# Fitting a two-helix minibinder to a putative glycosyltransferase

A surface that mixes aromatic rings with charged groups poses two chemical problems at once. Its nonpolar patches must be covered, yet any polar group shielded from water in the process needs a new partner. The target here, a putative glycosyltransferase from an unclassified Prochlorococcus, presented such a surface to a 78-residue minibinder. All structures and outcomes below were computed, and none rests on a binding measurement.

Target sequence: MRSAKSNGQRLPSLSLIQSCHSCRRNGAPARRKVGTFVNRSLEPYRGCHSMIRAIPELQRLEPDAHLLIAGKTEGISYGAACPEGEWKDVFLKEIKGQYDPRKVSFCGKVAYEEFLPILQLSQVHVYLTYPFVLSRSLLEAMSTGCAIVGSATAPVQRVIEHEYNGLLVDFFKSKDIAAAITELLRDRGKAKRLGEAARNTVLKSFELNHGVMEQLSLIQLVASGALGS

Starting binder: GSEEMKKRIEELRALAKQQVKEMKEALKKHEKNVKELKKEGENEEYRNDKIIYKMAKEGYKRYIDVYDMFSEILKKMD

Folding the sequences together gives this model.
């Protein structure tokens, strides 16, 4: 039995993700500047446009930084389908000629077992969401101790307090997103403190947050029309 | 029994009301962003953000419908 596939496409392997040159380790202390942005689907509700629009400023501030972007680009999303083609391509068109594509990796859809290794490569994990989308992966990222840059939107604000256990940025201000990533890439002590506080937050309140997320999942499912009459 | 079910539905309605409020606030910020983009020029970013804003407004209406659904259920339980 083949694992992992419902649509016949092979998911990116862990070895493919690890082959990113800026992410490799060779036994020396590495100063890898790696940011991650991992979604089920690359769509506006999960901030695909906000993340992509931040790339030119991020690369201006940190020319050596590498951004790993994971999420499927085709087919079904929680939001509306892209009117023409894929959302990723629409937003990359906005920044055409303004960034170095060699420093951004689009990893495609990743299986859950690949999510933890991606976070282990991450020095800064970016989580953006409009209020229509559940933030289950945020709790998972926090539990690993990642430094989080999150959107100042209700799902994220429920678990992230700005400057205590992560940095909050305006969902629509791509230069502020880039600045927050840069701050944590440059101050590894702060990033470590915030990540540890994020992990502690999740460990202390896991059952309460999990229960609320289940209720919000039901509300979202009903709102999306997935439940019959 | 039925009193416990009513209490759970009241909790779900309260969460739906809070979700509607949060989405309304996000839409206000999104509208402000679209207006700011228009002042900078009617480029591709502006046009794409208008489309996204329209889609988000439709999503908001669906969450209002969920709140209304719970309200109707509670009326029938009174």
């Amino acid at each position: 039995m083949r694992s992992a596939k419902s649509n016949g496409q092979r998911l990116p392997s862990l070895s493919l993700i690890q082959s990113c040159h800026s992410c490799r380790r060779n036994g020396a202390p590495a100063r890898r500047k790696v940011g991650t942005f991992v979604n089920r689907s690359l769509e506006p509700y999960r901030g695909c446009h906000s993340m992509i629009r931040a790339i030119p400023e991020l690369q201006r501030l940190e020319p050596d930084a590498h951004l790993l972007i994971a999420g499927k680009t085709e087919g079904i999303s929680y939001g509306a389908a892209c009117p023409e083609g894929e959302w990723k391509d629409v937003f990359l068109k906005e920044i055409k000629g303004q960034y170095d594509p060699r420093k951004v990796s689009f990893c495609g859809k990743v299986a859950y077992e690949e999510f933890l290794p991606i976070l282990q490569l991450s020095q800064v994990h970016v989580y953006l969401t409009y209020p229509f989308v559940l933030s289950r992966s945020l709790l998972e990222a926090m539990s690993t101790g990642c430094a989080i840059v999150g959107s100042a939107t209700a799902p994220v604000q429920r678990v992230i307090e700005h400057e205590y256990n992560g940095l909050l940025v305006d969902f629509f201000k791509s230069k502020d997103i880039a600045a927050a990533i840069t701050e944590l890439l440059r101050d590894r002590g702060k990033a470590k403190r915030l990540g540890e506080a994020a992990r502690n937050t999740v460990l202390k309140s896991f059952e309460l947050n999990h229960g609320v997320m289940e209720q919000l999942s039901l509300i979202q499912l009903v709102a999306s029309g997935a439940l019959g009459s | 029994g039925s009193e416990e079910m009513k209490k759970r539905i009241e909790e779900l309605r309260a969460l739906a009301k809070q979700q509607v409020k949060e989405m309304k606030e996000a839409l206000k910020k999104h509208e402000k962003n679209v207006k700011e983009l228009k002042k900078e020029g009617e480029n591709e970013e502006y046009r794409n953000d208008k489309i996204i804003y329209k889609m988000a407004k439709e999503g908001y209406k669906r969450y209002i419908d969920v709140y209304d659904m719970f309200s109707e259920i509670l009326k029938k339980m009174d």

The binder's first helix ran past target residues Leu218, Pro131 and Phe172, and its second past Glu94, Trp87 and Ala223. Each variant was compared with the parent sequence, meaning the best design up to that point.

## V66A

Mutated by V66A, the binder was predicted to bind about as strongly as the parent sequence. Val66, in the second helix, had rested against target Val222 and Ala223, whereas alanine only grazed Val222. The pose shifted and the first helix found new contacts with target Glu214 and Leu218, which may have offset the loss.

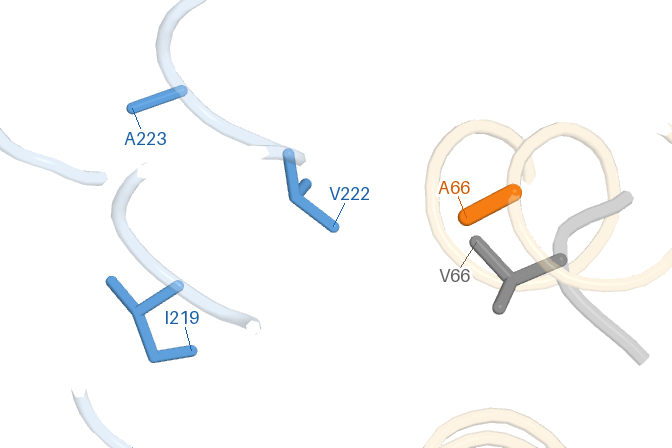
V66A near target Ile219, Val222 and Ala223, with the old side chain gray, the new one orange and target residues blue. Here and below, any dashes link polar atoms that lie close in one sampled model; the discussion ignores those that don't recur across predictions.

## A26L

A26L likely left complex formation little changed. Ala26, in the first helix, lay against Tyr130 and Pro131 of a target loop. Leucine kept both contacts and reached Thr153 and Phe172. There was evidently room for a larger side chain, but the added contacts brought no clear benefit, and the mutation was not kept.

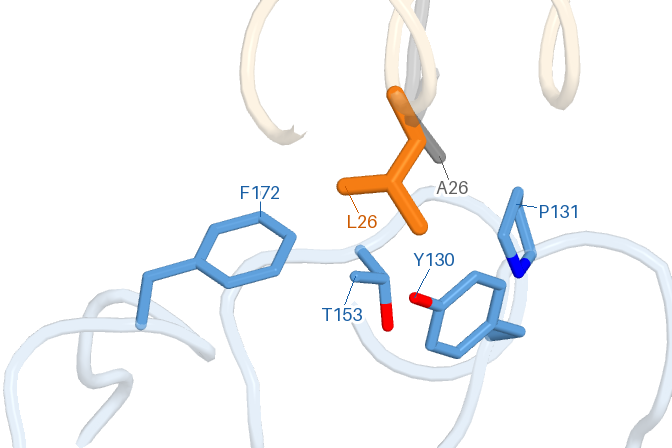
A26L with target Tyr130, Pro131, Thr153 and Phe172.

## N48Y and A56L

Computed against the parent sequence, N48Y with A56L was negative for binding. Asn48, in the second helix, had hydrogen-bonded to target Glu94; tyrosine bonded to Glu84 instead and leaned on Val90. Farther along, Leu56 kept alanine's contact with target Tyr130 but exchanged Phe132 for Tyr45. Either larger side chain may have fitted poorly, and a new salt bridge from binder Arg47 to target Glu84 did not rescue the pair.

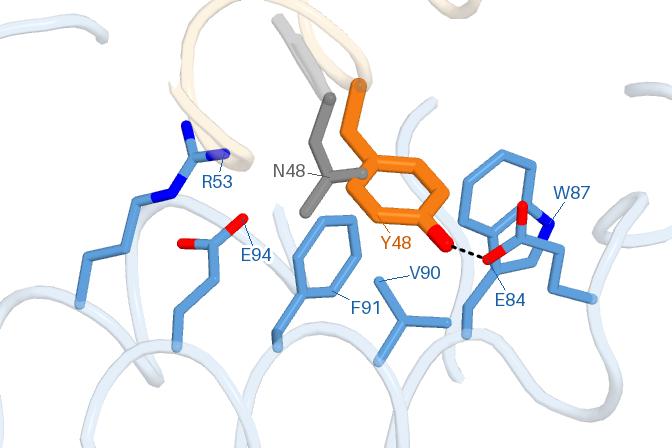
N48Y with target Glu84, Val90, Glu94 and their neighbors.

## L15E

The L15E variant showed essentially unchanged predicted binding. Leu15, in the first helix, had touched target Gln215, while glutamate lay against Ile219. Tolerance of a charge suggested that this position remained partly exposed to water.

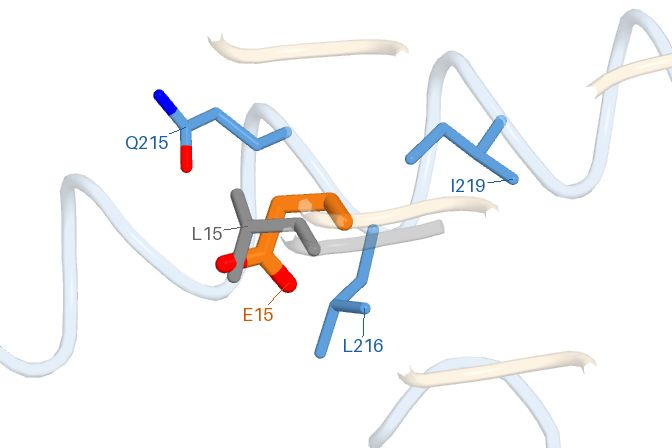
L15E with target Gln215, Leu216 and Ile219.

## E45D and I52V

With E45D and I52V together, predicted affinity fell below that of the parent sequence. Both shortened a side chain in the second helix. Asp45 lost glutamate's salt bridge to target Arg53 while staying near the like-charged Glu94. Val52 retained only Pro44 from isoleucine's contacts with target Pro44, His49 and Phe91. Either loss could have contributed.

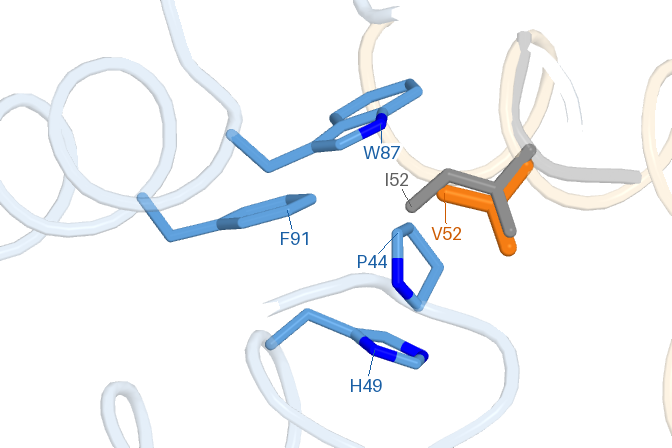
I52V with target Pro44, His49, Trp87 and Phe91.

## L15K

With L15K installed, the design was predicted to be a roughly equivalent binder. Lysine gave up leucine's contact with target Gln215 and formed a salt bridge with Glu214, although binder Glu11 also came near that acid. Position 15 had now accepted either charge, consistent with an exposed site where water weakens ion pairs.

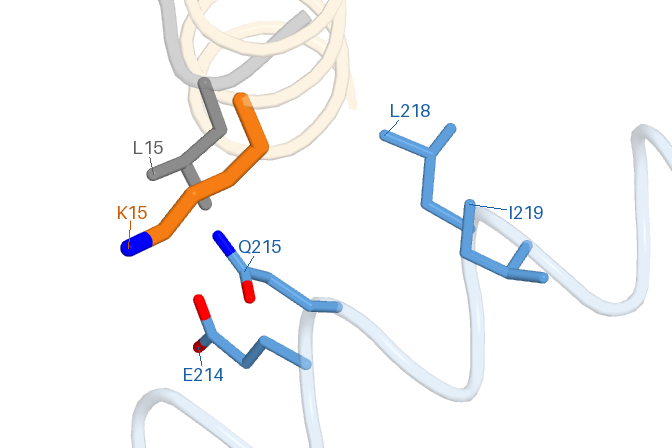
L15K with target Glu214, Gln215, Leu218 and Ile219.

## D49R and M55L

Given D49R and M55L, the binder was expected to bind far less strongly. No reliable bound arrangement emerged, so only the former contacts could be examined. In the second helix, Asp49 had paired with target Arg53, which an arginine would tend to repel. Met55 had fitted against target Ala80 and Trp87, its backbone hydrogen-bonded to Tyr45, and branched leucine might have suited that space less well. The two effects could not be separated.

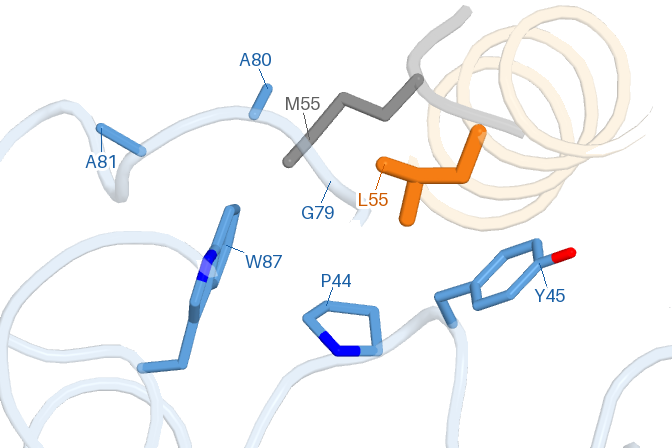
M55L with target Tyr45, Ala80, Trp87 and their neighbors.

## H30V

H30V likely had little effect on complex formation. His30, in the first helix, had lain against target Phe172, and valine met Tyr130 instead. Exchanging one aromatic neighbor for another apparently made an even trade.

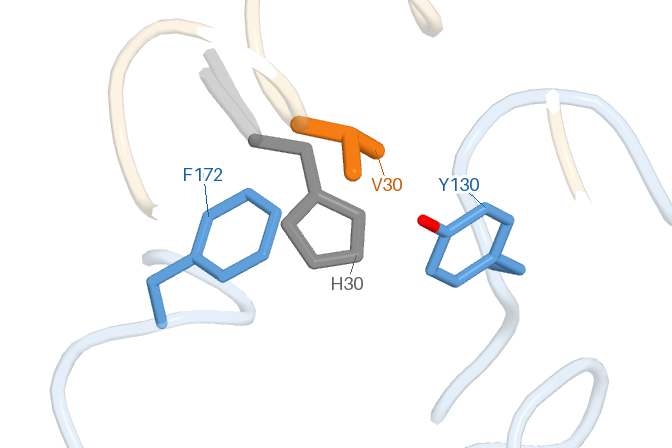
H30V with target Tyr130 and Phe172.

## E45D and G59I

The computed effect of E45D with G59I was about flat for binding. Asp45 again lost the salt bridge and scarcely reached target Arg53 or Glu94. In the same helix, Ile59 settled against target Tyr45 and Phe132, which glycine had only brushed. Either this packing compensated for the lost bridge, or the bridge was worth little. The parent sequence remained the starting design.

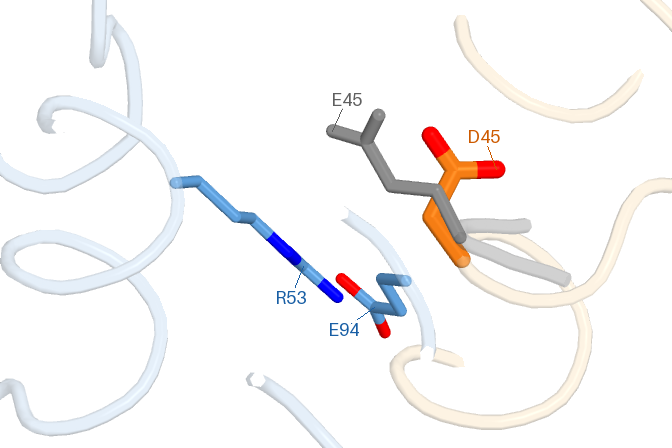
E45D with target Arg53 and Glu94.

## N48A and R62Q

The N48A, R62Q variant showed greatly reduced predicted binding. Alanine could not reproduce the hydrogen bond from Asn48 to target Glu94. Toward the other end of the second helix, Gln62 lost arginine's packing against target Ala223 and its hydrogen bond to that residue's backbone. Removing two separate polar anchors plausibly loosened the helix, although their individual shares were unknown.

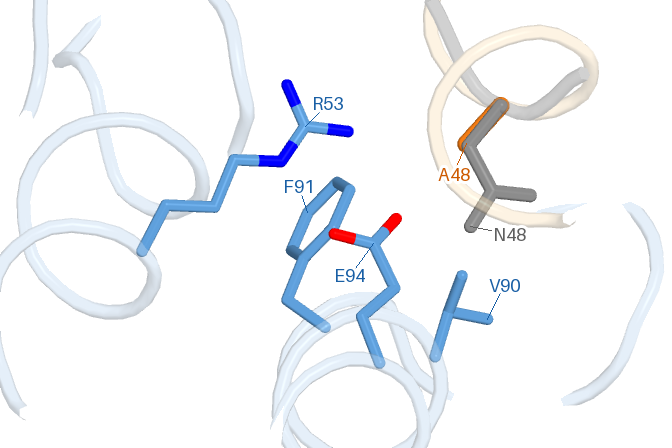
N48A with target Arg53, Val90, Phe91 and Glu94.

## I52T and Y63F

Predicted affinity was largely retained with I52T and Y63F. Thr52 kept target Pro44 and exchanged His49 and Phe91 for Trp87, so a smaller side chain at this position was not always costly. Phe63, also in the second helix, preserved tyrosine's packing against target Phe132, Ile219, Gln220 and Ala223, suggesting that the ring sufficed in this setting.

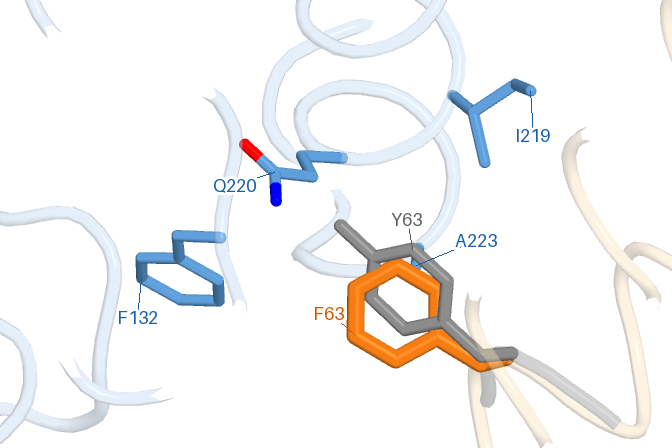
Y63F with target Phe132, Ile219, Gln220 and Ala223.

## I51A

Carrying I51A, the design was modelled as a near-equivalent binder. Ile51, in the second helix, had only skimmed target Pro83 and Trp87, and alanine made no lasting contact. Binder Met55 picked up Pro83, so little appeared to be lost.

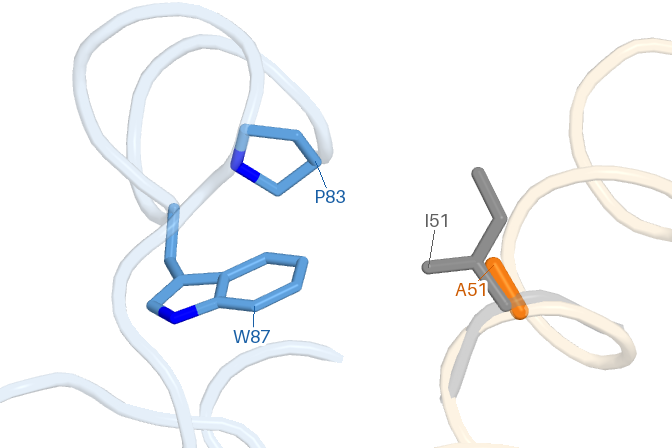
I51A with target Pro83 and Trp87.

## A26G and A56G

Mutated by A26G and A56G, the binder was predicted to hold the target about as well as before. Each helix lost a methyl group that had rested on target Tyr130, along with Pro131 for Ala26 and Phe132 for Ala56. The glycines made only glancing contacts. Although glycine also tends to destabilize helices, these small packing losses seemed to cost little.

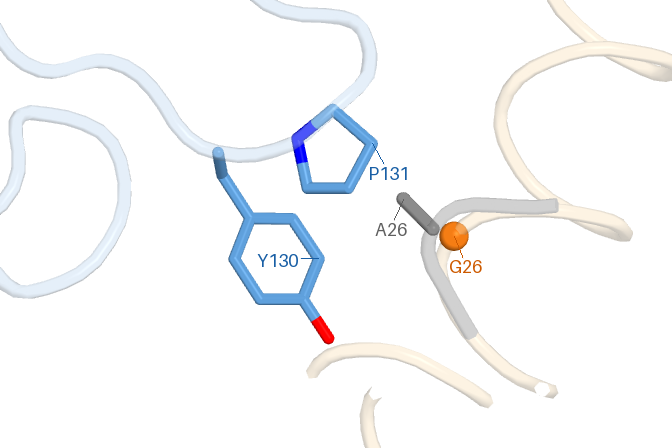
A26G with target Tyr130 and Pro131.

## A26E and H30Y

A26E with H30Y likely left complex formation much as it was. Glu26 kept alanine's contacts and added a backbone hydrogen bond with target Tyr130. Tyr30 retained target Phe172, reached Tyr130 and hydrogen-bonded to His49, while binder Ala56 lost touch with Tyr130. The new bonds may only have repaid the cost of removing polar groups from water, and the pair was not kept.

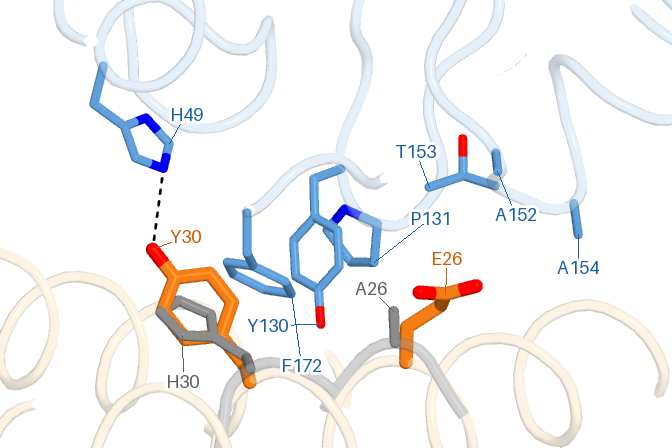
A26E and H30Y with target His49, Tyr130, Pro131, Phe172 and their neighbors.

## E45I and A56N

Computed against the parent sequence, E45I with A56N was positive for binding. Ile45 gave up the salt bridge to target Arg53 but lay against Glu94 without glutamate's repelling charge. Asn56 kept target Tyr130 and exchanged Phe132 for Tyr45.

Relief of repulsion was one plausible cause. Another was the fit of a compact amide between two tyrosines, which Leu56 had also touched in a poorer variant. Neither mutation was tested alone, and both were carried into the new parent sequence.

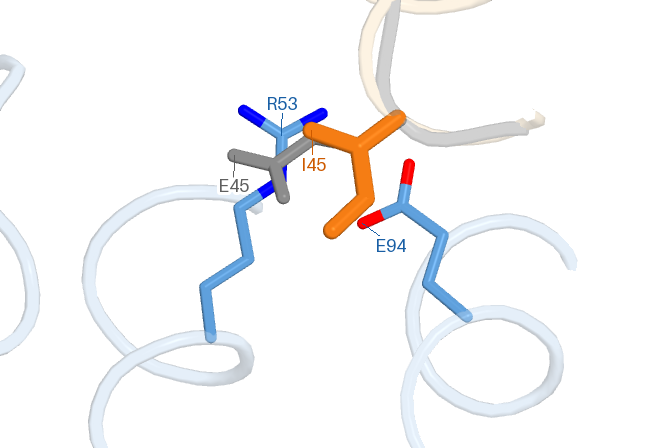
E45I with target Arg53 and Glu94.

## I45Q

The I45Q variant showed about the same predicted binding as its new parent sequence. Glutamine kept isoleucine's contact with target Glu94 and also touched Arg53. With Asn56 present, position 45 thus accepted a polar or a nonpolar uncharged side chain, which argued against a special role for isoleucine's shape. Ile45 was retained.

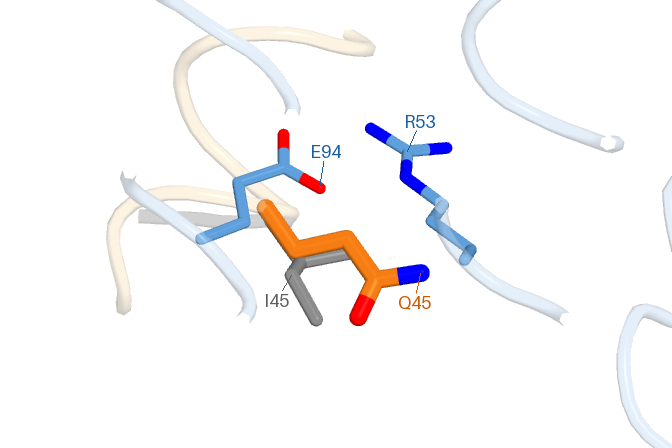
I45Q with target Arg53 and Glu94.

## L12R and E22A

Predicted affinity dropped sharply with L12R and E22A, and the complex could not be modelled with confidence. In the parent's first helix, Leu12 had rested on target Ile219, while Glu22 had touched Ala154 and formed a salt bridge with Arg158. The pair put a charge into a nonpolar contact and removed an ion pair, and either change might have dislodged the helix.

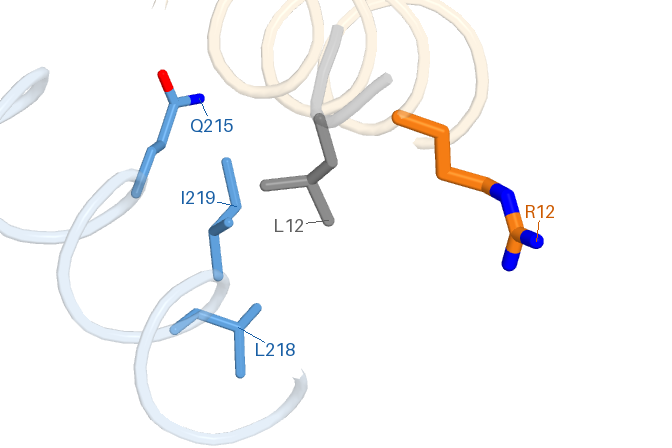
L12R laid onto the parent's pose, with target Gln215, Leu218 and Ile219.

## A26F

With A26F installed, the design was predicted to be a superior binder, and it became the parent sequence. Phenylalanine kept alanine's contacts with target Tyr130 and Pro131 and extended to Thr153, Phe171 and Phe172. Binder Tyr63 gained a hydrogen bond to target Gln220, while binder Gln19 lost its bond to the Pro131 backbone.

Leucine had reached all of these packing partners except Phe171 without a clear gain, and the glycine and glutamate variants had also been neutral. A broad, flat ring probably filled this aromatic recess better, although those earlier variants had a different parent.

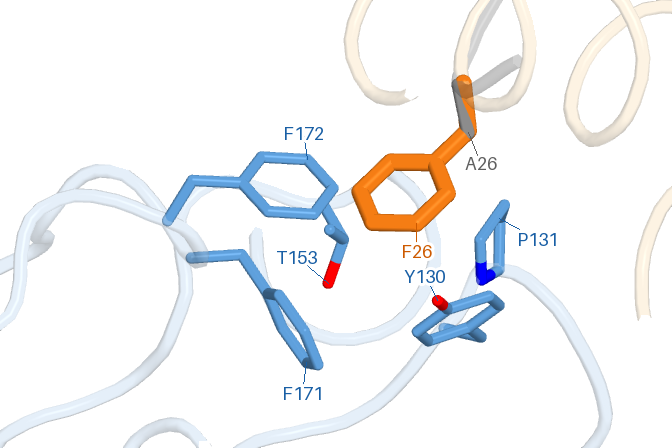
A26F with target Tyr130, Pro131, Thr153, Phe171 and Phe172.

## What the target wants from a binder

The best design carried A26F, E45I and A56N. It surpassed the starting design in predicted binding, and its interface was modelled with confidence.

Final binder: GSEEMKKRIEELRALAKQQVKEMKEFLKKHEKNVKELKKEGENEIYRNDKIIYKMNKEGYKRYIDVYDMFSEILKKMD

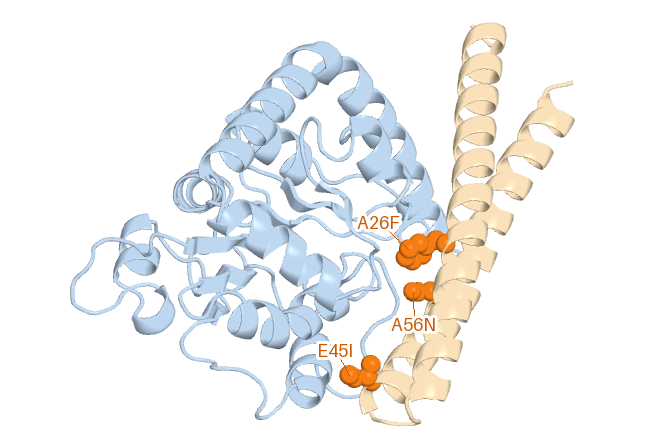
The final complex, with the target pale blue, the binder pale orange and the side chains that differ from the start as orange spheres.

The predictions most directly favored an aromatic ring at binder position 26, among target Tyr130, Pro131, Phe171 and Phe172. They also favored an uncharged residue at position 45, beside target Glu94, together with asparagine at position 56, which hydrogen-bonded to target Tyr130 in the final model.

The remaining anchors were inferred from paired mutations, so each was less certain. The models favored keeping nonpolar binder Leu12 against the target helix around Leu218, and Met55 against Trp87. They favored acids at positions 22 and 49, facing target Arg158 and Arg53, along with Asn48 bonding to Glu94 and Arg62 beside Ala223. Binder Ile52 and Tyr63 supplied further contacts, with some latitude, while positions 15, 30, 51 and 66 tolerated the substitutions tried.

The predictions argued against losing several anchors at once, placing a charge on a nonpolar contact, or setting like charges face to face. Extra contacts alone were often neutral, so side chains were best chosen to match the shape and charge of their surroundings.